Scientist: The target is a helix-turn-helix DNA binding domain protein: MALIVPVGLSSVLDMTTPQFLTAEQLAERWQLAPRTVREMAQAEEIPAIKFGRLWRFPLERIEKFERAAA

The starting binder is a nanobody, numbered sequentially along its chain: QVQLQESGGGLVQPGGSLRLSCAASGDFRLVLREGWYRQAPGHQRELVAVKSIARTPEYTESVKGRFTISRDNARKMVYLQMNSLKPEDTAVYYCNALFLLRGGSIGNTGEYWGQGTQVTVSS

Predicted complex (target, then binder):
């Protein structure tokens, strides 16, 4: 959930604000179909957070996942 | 649960080209890392090329600029394009891959090897 802050303070909070990928962005990154990415998230096979009906993929956790596979 | 099958090896003259293929089959989600290794008689197996997800490919020095690793996810294939082949490239070439497997946990992975395909570079 994003914080509501004044524009002048957003650069300080960028160091603490997590970045998220959408299913489409992760699919492009991994050269998969977005449906496959959503299926993997539903199956709890990859790092993911559900916001209502939408999946979001914390970039730091995705990068950690990729480093562990390297 | 996953199998890798190499093909495309053979006899070629120096300066020639070959494309090795590695077909993946079985119950997996995606390839996390793929690689090609080779072993000449009397030598230890050595890394040729490796590609990890979201990273650029890496090659052993003796093949840089001549060999290219690639993947086709729709066909479940890994390739090694070998150009400007030299007698020193003569070896059995092995496909290796790390897969994300189906399951209920993050990092449910498995690493598999193919059986190898012979490449011989000689007149």
């Amino acid at each position: 959930m994003a914080l509501i802050v004044p524009v002048g303070l957003s650069s300080v909070l960028d160091m603490t604000t997590p970045q998220f990928l959408t299913a489409e962005q992760l699919a492009e990154r991994w050269q998969l179909a977005p449906r496959t990415v959503r299926e993997m998230a539903q199956a709890e096979e990859i790092p993911a957070i559900k916001f209502g009906r939408l999946w979001r993929f914390p970039l730091e956790r995705i990068e950690k996942f990729e480093r562990a596979a390297a | 649960q996953v199998q890798l099958q190499e093909s495309g090896g053979g006899l070629v003259q120096p300066g020639g080209s070959l494309r090795l293929s590695c077909a993946a089959s079985g119950d997996f989600r995606l390839v996390l890392r793929e690689g090609w290794y080779r072993q000449a008689p009397g030598h230890q197996r050595e890394l040729v090329a490796v590609k990890s997800i979201a990273r650029t490919p890496e090659y052993t020095e003796s093949v840089k600029g001549r060999f290219t690793i690639s993947r086709d996810n729709a066909r479940k294939m890994v390739y090694l394009q070998m150009n400007s082949l030299k007698p020193e490239d003569t070896a059995v070439y092995y496909c290796n891959a790390l897969f994300l497997l189906r399951g209920g946990s993050i990092g449910n992975t498995g690493e598999y090897w193919g059986q190898g395909t012979q490449v011989t570079v000689s007149s």

Where does it sit?

Colleague: Against the target's helical residues W30, E39, M40 and F65 through A69, and loop residues including L32 and E44 through P47. All structures and binding effects here are computed predictions, not measurements.

Scientist: Following L98I in CDR3, how does the binder compare with the starting design?

Colleague: It is predicted to bind worse. Leucine rests against target A69, while isoleucine only grazes it, and binder R33 loses its hydrogen bond to the A69 backbone. Branching closer to the main chain may fit poorly here.

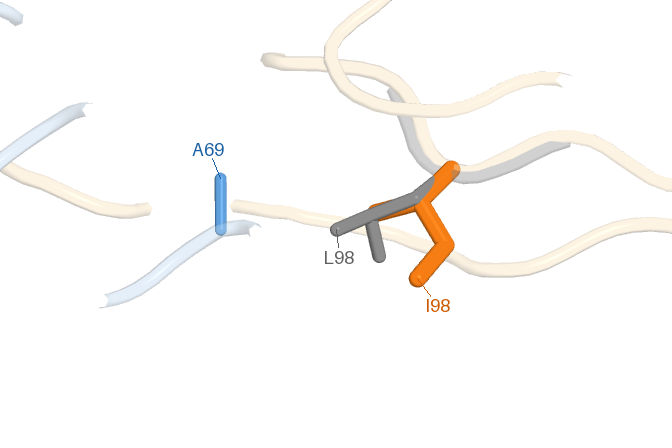
L98I beside target A69, with the old side chain gray, the new one orange and target residues blue. Here and below, any dashes link polar atoms that lie close in one sampled model; the discussion ignores those that don't recur across predictions.

Scientist: Might the CDR2 mutant R55Q be expected to bind more poorly?

Colleague: No, binding should be similar. Arginine only brushes target R67 and glutamine makes no lasting contact, so little seems at stake. The starting design remains the running best.

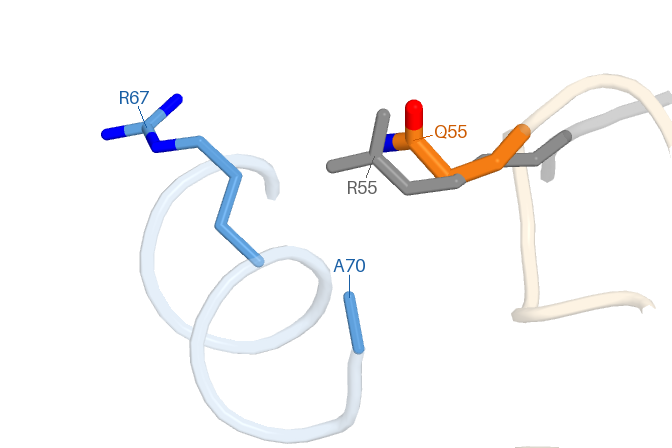
R55Q near target R67 and A70.

Scientist: Would R55I with I106Y disrupt binding?

Colleague: Yes, predicted binding weakens. I55 just grazes target A70. In CDR3, I106 lies against target E45, I46, P47 and F65 and forms a backbone-to-backbone hydrogen bond with E44. Tyrosine loses that bond and the E45 contact, a plausible cause, though the edits aren't separated.

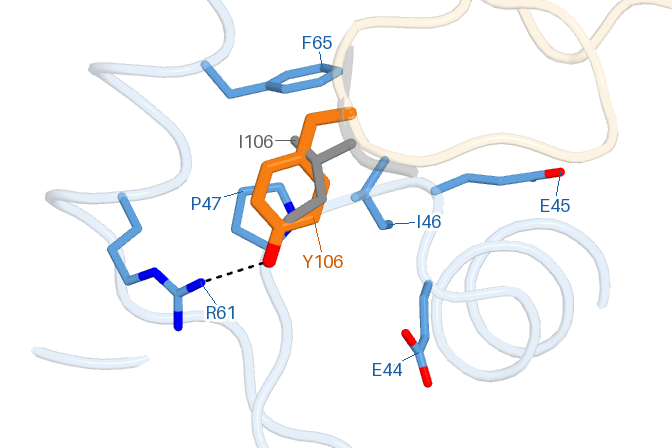
I106Y with target E44 through P47, R61 and F65.

Scientist: How does R29Y with L98F compare?

Colleague: Predicted binding is far worse. Binder R29, in CDR1, forms salt bridges with target E39 and E45. Tyrosine keeps the packing against M40 and E45 and hydrogen-bonds to E45, but cannot replace the charge. F98 still meets target A69, although binder R33's bond there disappears. Either edit could contribute.

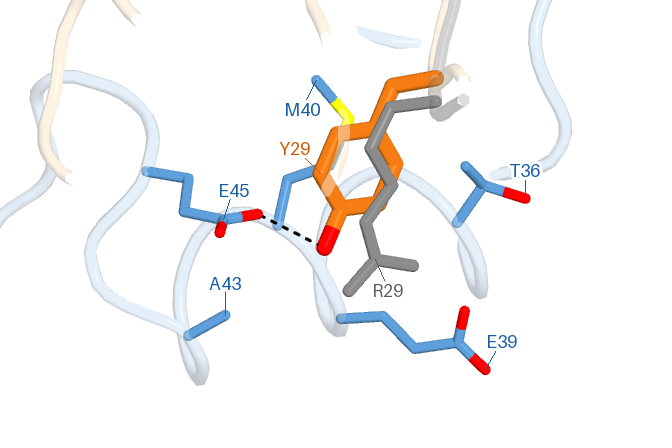
R29Y with target E39, M40 and E45.

Scientist: Might R29N with L100W bind more poorly?

Colleague: Yes, much poorer binding is expected. No reliable pose emerges, so the new contacts are unknown. Asparagine removes the charge behind the salt bridges, and tryptophan adds bulk where CDR3's L100 meets target F65.

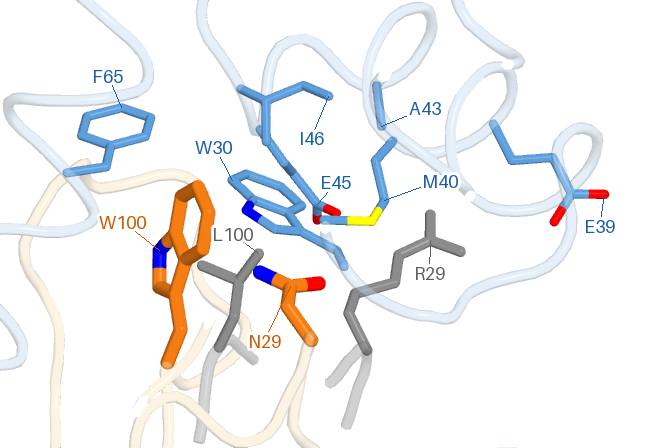
L100W and R29N with target E39, E45 and F65.

Scientist: Would S52T with R55I disrupt binding?

Colleague: No, predicted binding improves, and this mutant becomes the running best. In CDR2, serine contacts target A70, while threonine, with its extra methyl, reaches A69 too. I55 swaps a glancing contact with target R67 for one with A70. Snugger packing may help, but neither edit can claim sole credit.

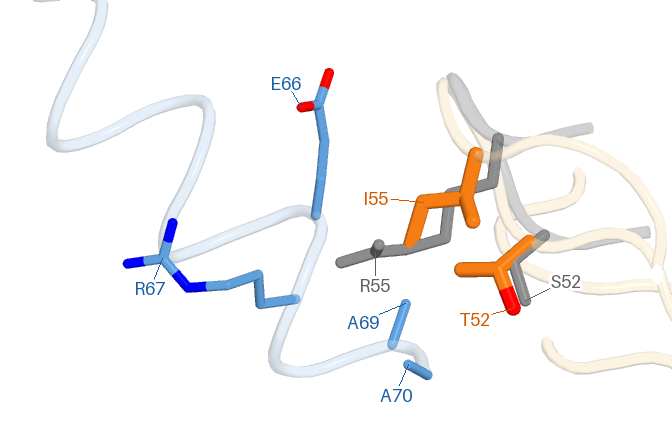
S52T and R55I near target R67, A69 and A70.

Scientist: Following I53F and L101R, how does it compare with the running best?

Colleague: It should bind worse. In CDR2, phenylalanine adds target F65 to isoleucine's contacts with W30 and E66. However, binder L30 loses target W30 and L32, and binder A54 loses E66, so the ring may displace its neighbors. CDR3 position 101 only skims target E45 either way.

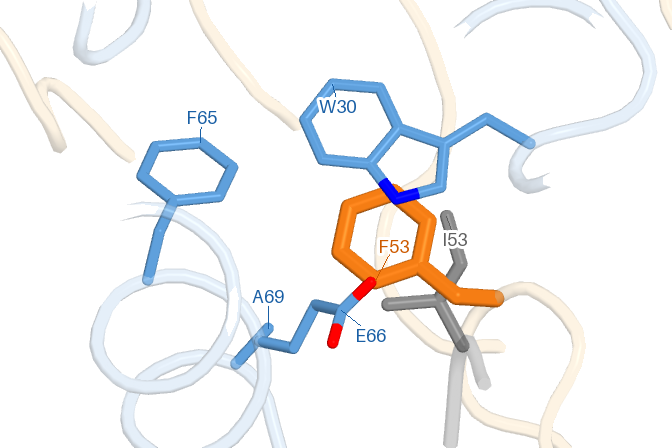
I53F with target W30, F65 and E66.

Scientist: Might R29A alone bind more poorly?

Colleague: Yes, far poorer binding is expected. Alanine retains only the target M40 contact, and binder I106 loses its backbone bond to E44. Binder R102 picks up a salt bridge to target E45, apparently no substitute for an arginine that engages both E39 and E45.

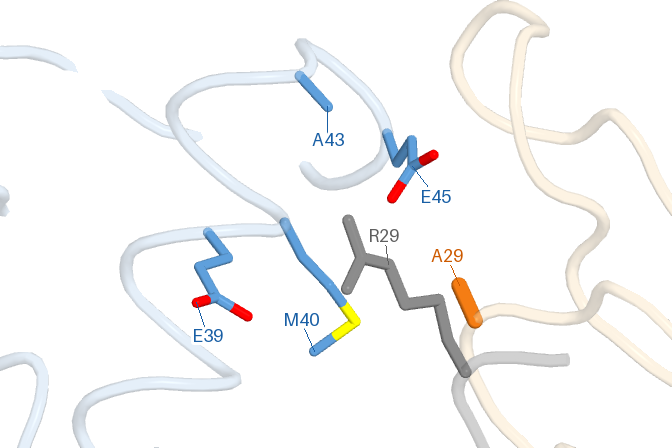
R29A with target E39, M40 and E45.

Scientist: Would the binder's L32I disrupt binding?

Colleague: Yes, severely, in the prediction. This CDR1 leucine spans target F65 and A69, whereas isoleucine reaches only A69, and binder A54 slips off target E66. The two side chains are equally large, so shape probably matters.

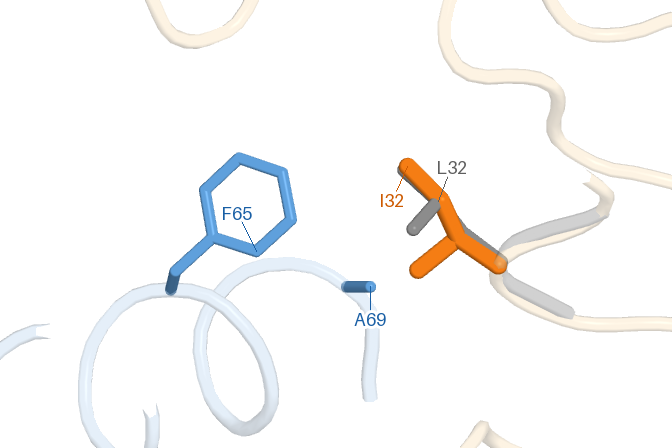
L32I with target F65 and A69.

Scientist: How does L30D with G103P fare?

Colleague: It is predicted to bind far worse, with no trustworthy pose. CDR1's L30 sits against hydrophobic target W30, L32 and M40, an awkward place for a charge. CDR3's G103 hydrogen-bonds through its backbone to target E45, and proline restricts the backbone and lacks an amide hydrogen. Both are plausible causes.

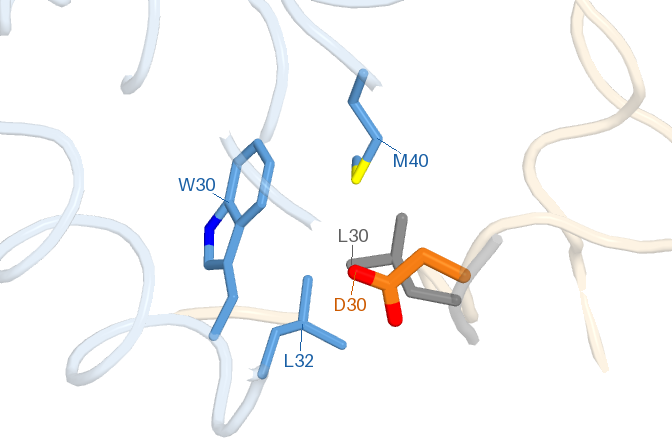
L30D laid onto the earlier design's pose, with target W30, L32 and M40.

Scientist: Might T52I with I106P bind more poorly?

Colleague: Yes, poorer binding is expected. I52 keeps target A70 but loses A69, as does binder L32. P106 gives up target P47 and the backbone bond to E44, consistent with proline's missing amide hydrogen. Their separate effects are unknown.

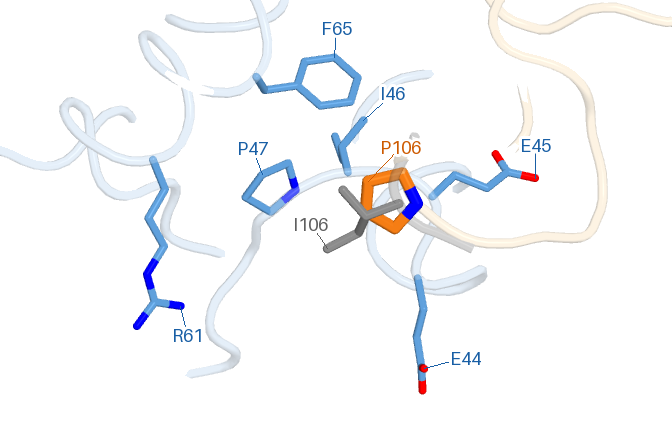
I106P with target E44 through P47 and F65.

Scientist: Would I53Y with A54Q disrupt binding?

Colleague: Yes, predicted binding falls sharply, and the nanobody docks differently. Position 53 leaves target W30 and E66 for M40, E45 and F65, while position 54 moves from E66 to E45. The original arrangement may not accommodate this larger pair.

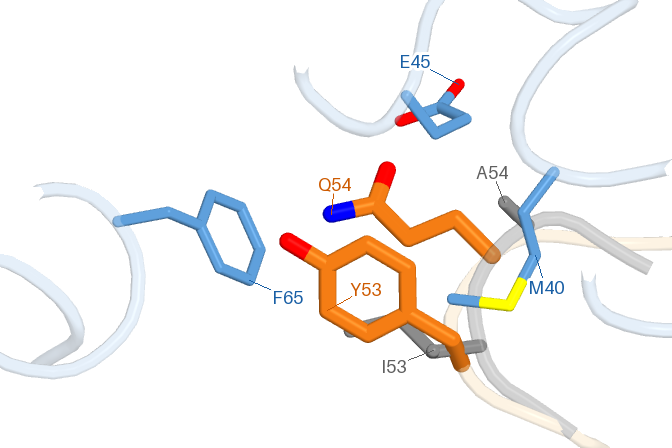
I53Y and A54Q with target M40, E45 and F65, the old binder laid onto the new pose.

Scientist: Following G104N and S105H, how does binding compare?

Colleague: It should be comparable, and the running best stays. Old and new residues alike only skim the target around A43 through E45, suggesting room in this part of CDR3. Binder G107 gains a backbone bond to target E45, while framework N73 loses one to W30.

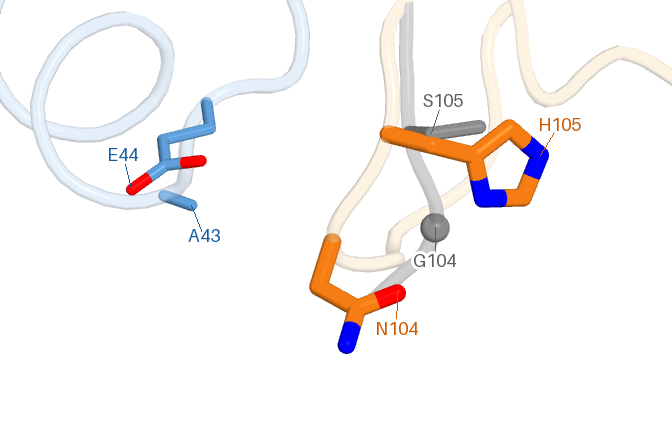
G104N and S105H near target A43 and E44.

Scientist: Might A54Q alone bind more poorly?

Colleague: No, it should bind better, and it becomes the running best. Glutamine keeps alanine's contact with target E66 and extends to the target's R29, packing against it and hydrogen-bonding to its backbone. That reach plausibly explains the gain, even though binder L32 loses target F65. It also points to I53Y, alone or in combination, as the earlier pair's problem.

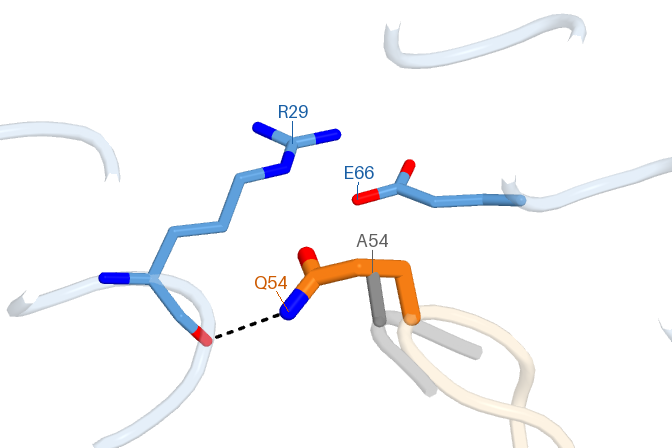
A54Q with target R29 and E66.

Scientist: Would R102S with G103K disrupt binding?

Colleague: Yes, weaker binding is predicted, though the contacts don't explain it. Position 102 still grazes target E45, and K103 keeps glycine's backbone bond to it.

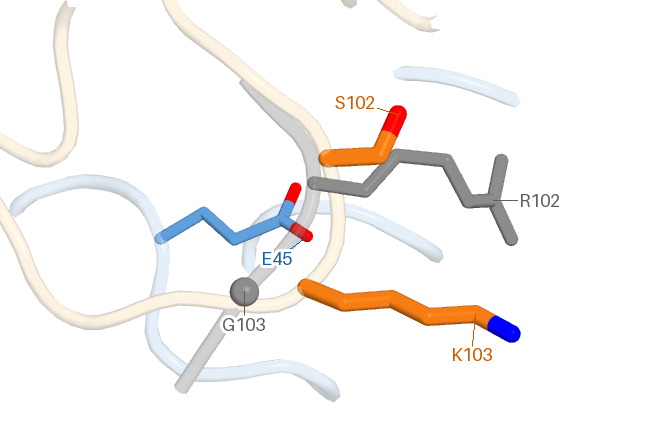
R102S and G103K beside target E45.

Scientist: How does I53V compare?

Colleague: Predicted binding is about the same, so it isn't adopted. The shorter valine keeps target E66 but loses W30, while binder L32 regains target F65, perhaps compensating.

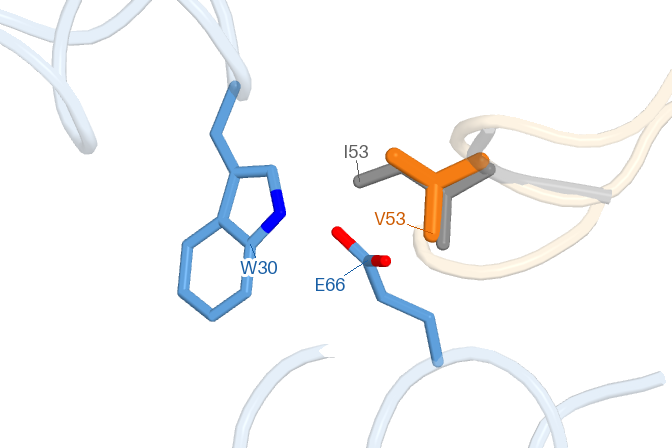
I53V with target W30 and E66.

Scientist: Might Q54V bind more poorly?

Colleague: Yes, much poorer binding is expected. Valine still meets target E66 but loses the packing and hydrogen bond with target R29. Binder L30, T52 and I53 also lose target W30, A69 and E66, respectively, so its branched shape may unsettle the surroundings.

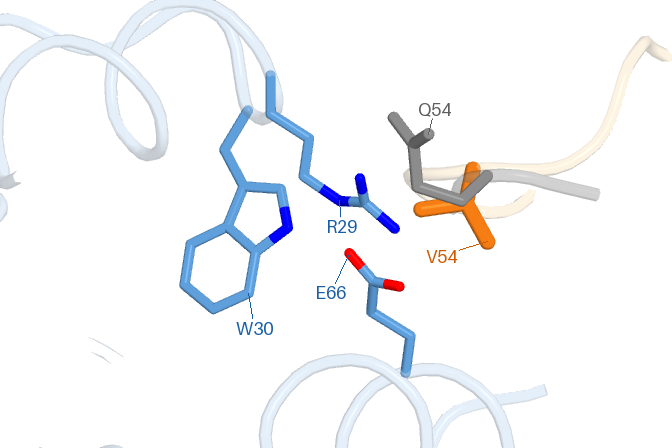
Q54V with target R29, W30 and E66.

Scientist: Would T52R with R102L disrupt binding?

Colleague: Yes, predicted binding drops greatly, and the pose shifts. R52 keeps target A70 but loses A69, while position 102 still only brushes target E45. Arginine may be too long for threonine's place, though R102L could contribute.

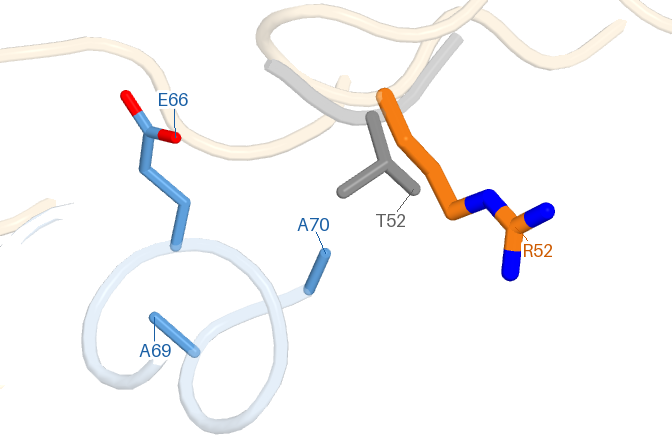
T52R with target E66, A69 and A70.

Scientist: Which design is best overall?

Colleague: The one carrying S52T, A54Q and R55I. It has a confidently modelled interface and is predicted to bind better than the start: QVQLQESGGGLVQPGGSLRLSCAASGDFRLVLREGWYRQAPGHQRELVAVKTIQITPEYTESVKGRFTISRDNARKMVYLQMNSLKPEDTAVYYCNALFLLRGGSIGNTGEYWGQGTQVTVSS

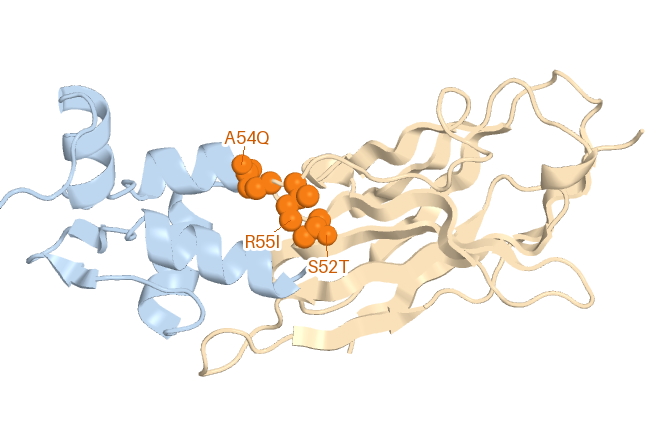
The final complex, with the target pale blue, the binder pale orange and side chains that differ from the start as orange spheres.

Scientist: What does this target want from a binder?

Colleague: The predictions favor arginine at binder position 29, bridging target E39 and E45, and glutamine at 54, reaching the backbone of target R29. They favor leucine at binder 32 and 98 against target A69, and isoleucine or valine at 53 beside target E66.

With less certainty, because the evidence comes from paired edits, they favor threonine at binder 52 together with isoleucine at 55, leucines at 30 and 100 against target W30 and F65, glycine at 103, and isoleucine at 106 with its backbone bond to target E44. Binder positions 55, 104 and 105 appear more tolerant.

They argue against removing the charge at binder 29, or putting isoleucine at 32 or 98 or valine at 54. More tentatively, they also disfavor aromatics at 53, large side chains at 52, a charge at 30, and proline at 103 or 106, where the backbone bonds to the target.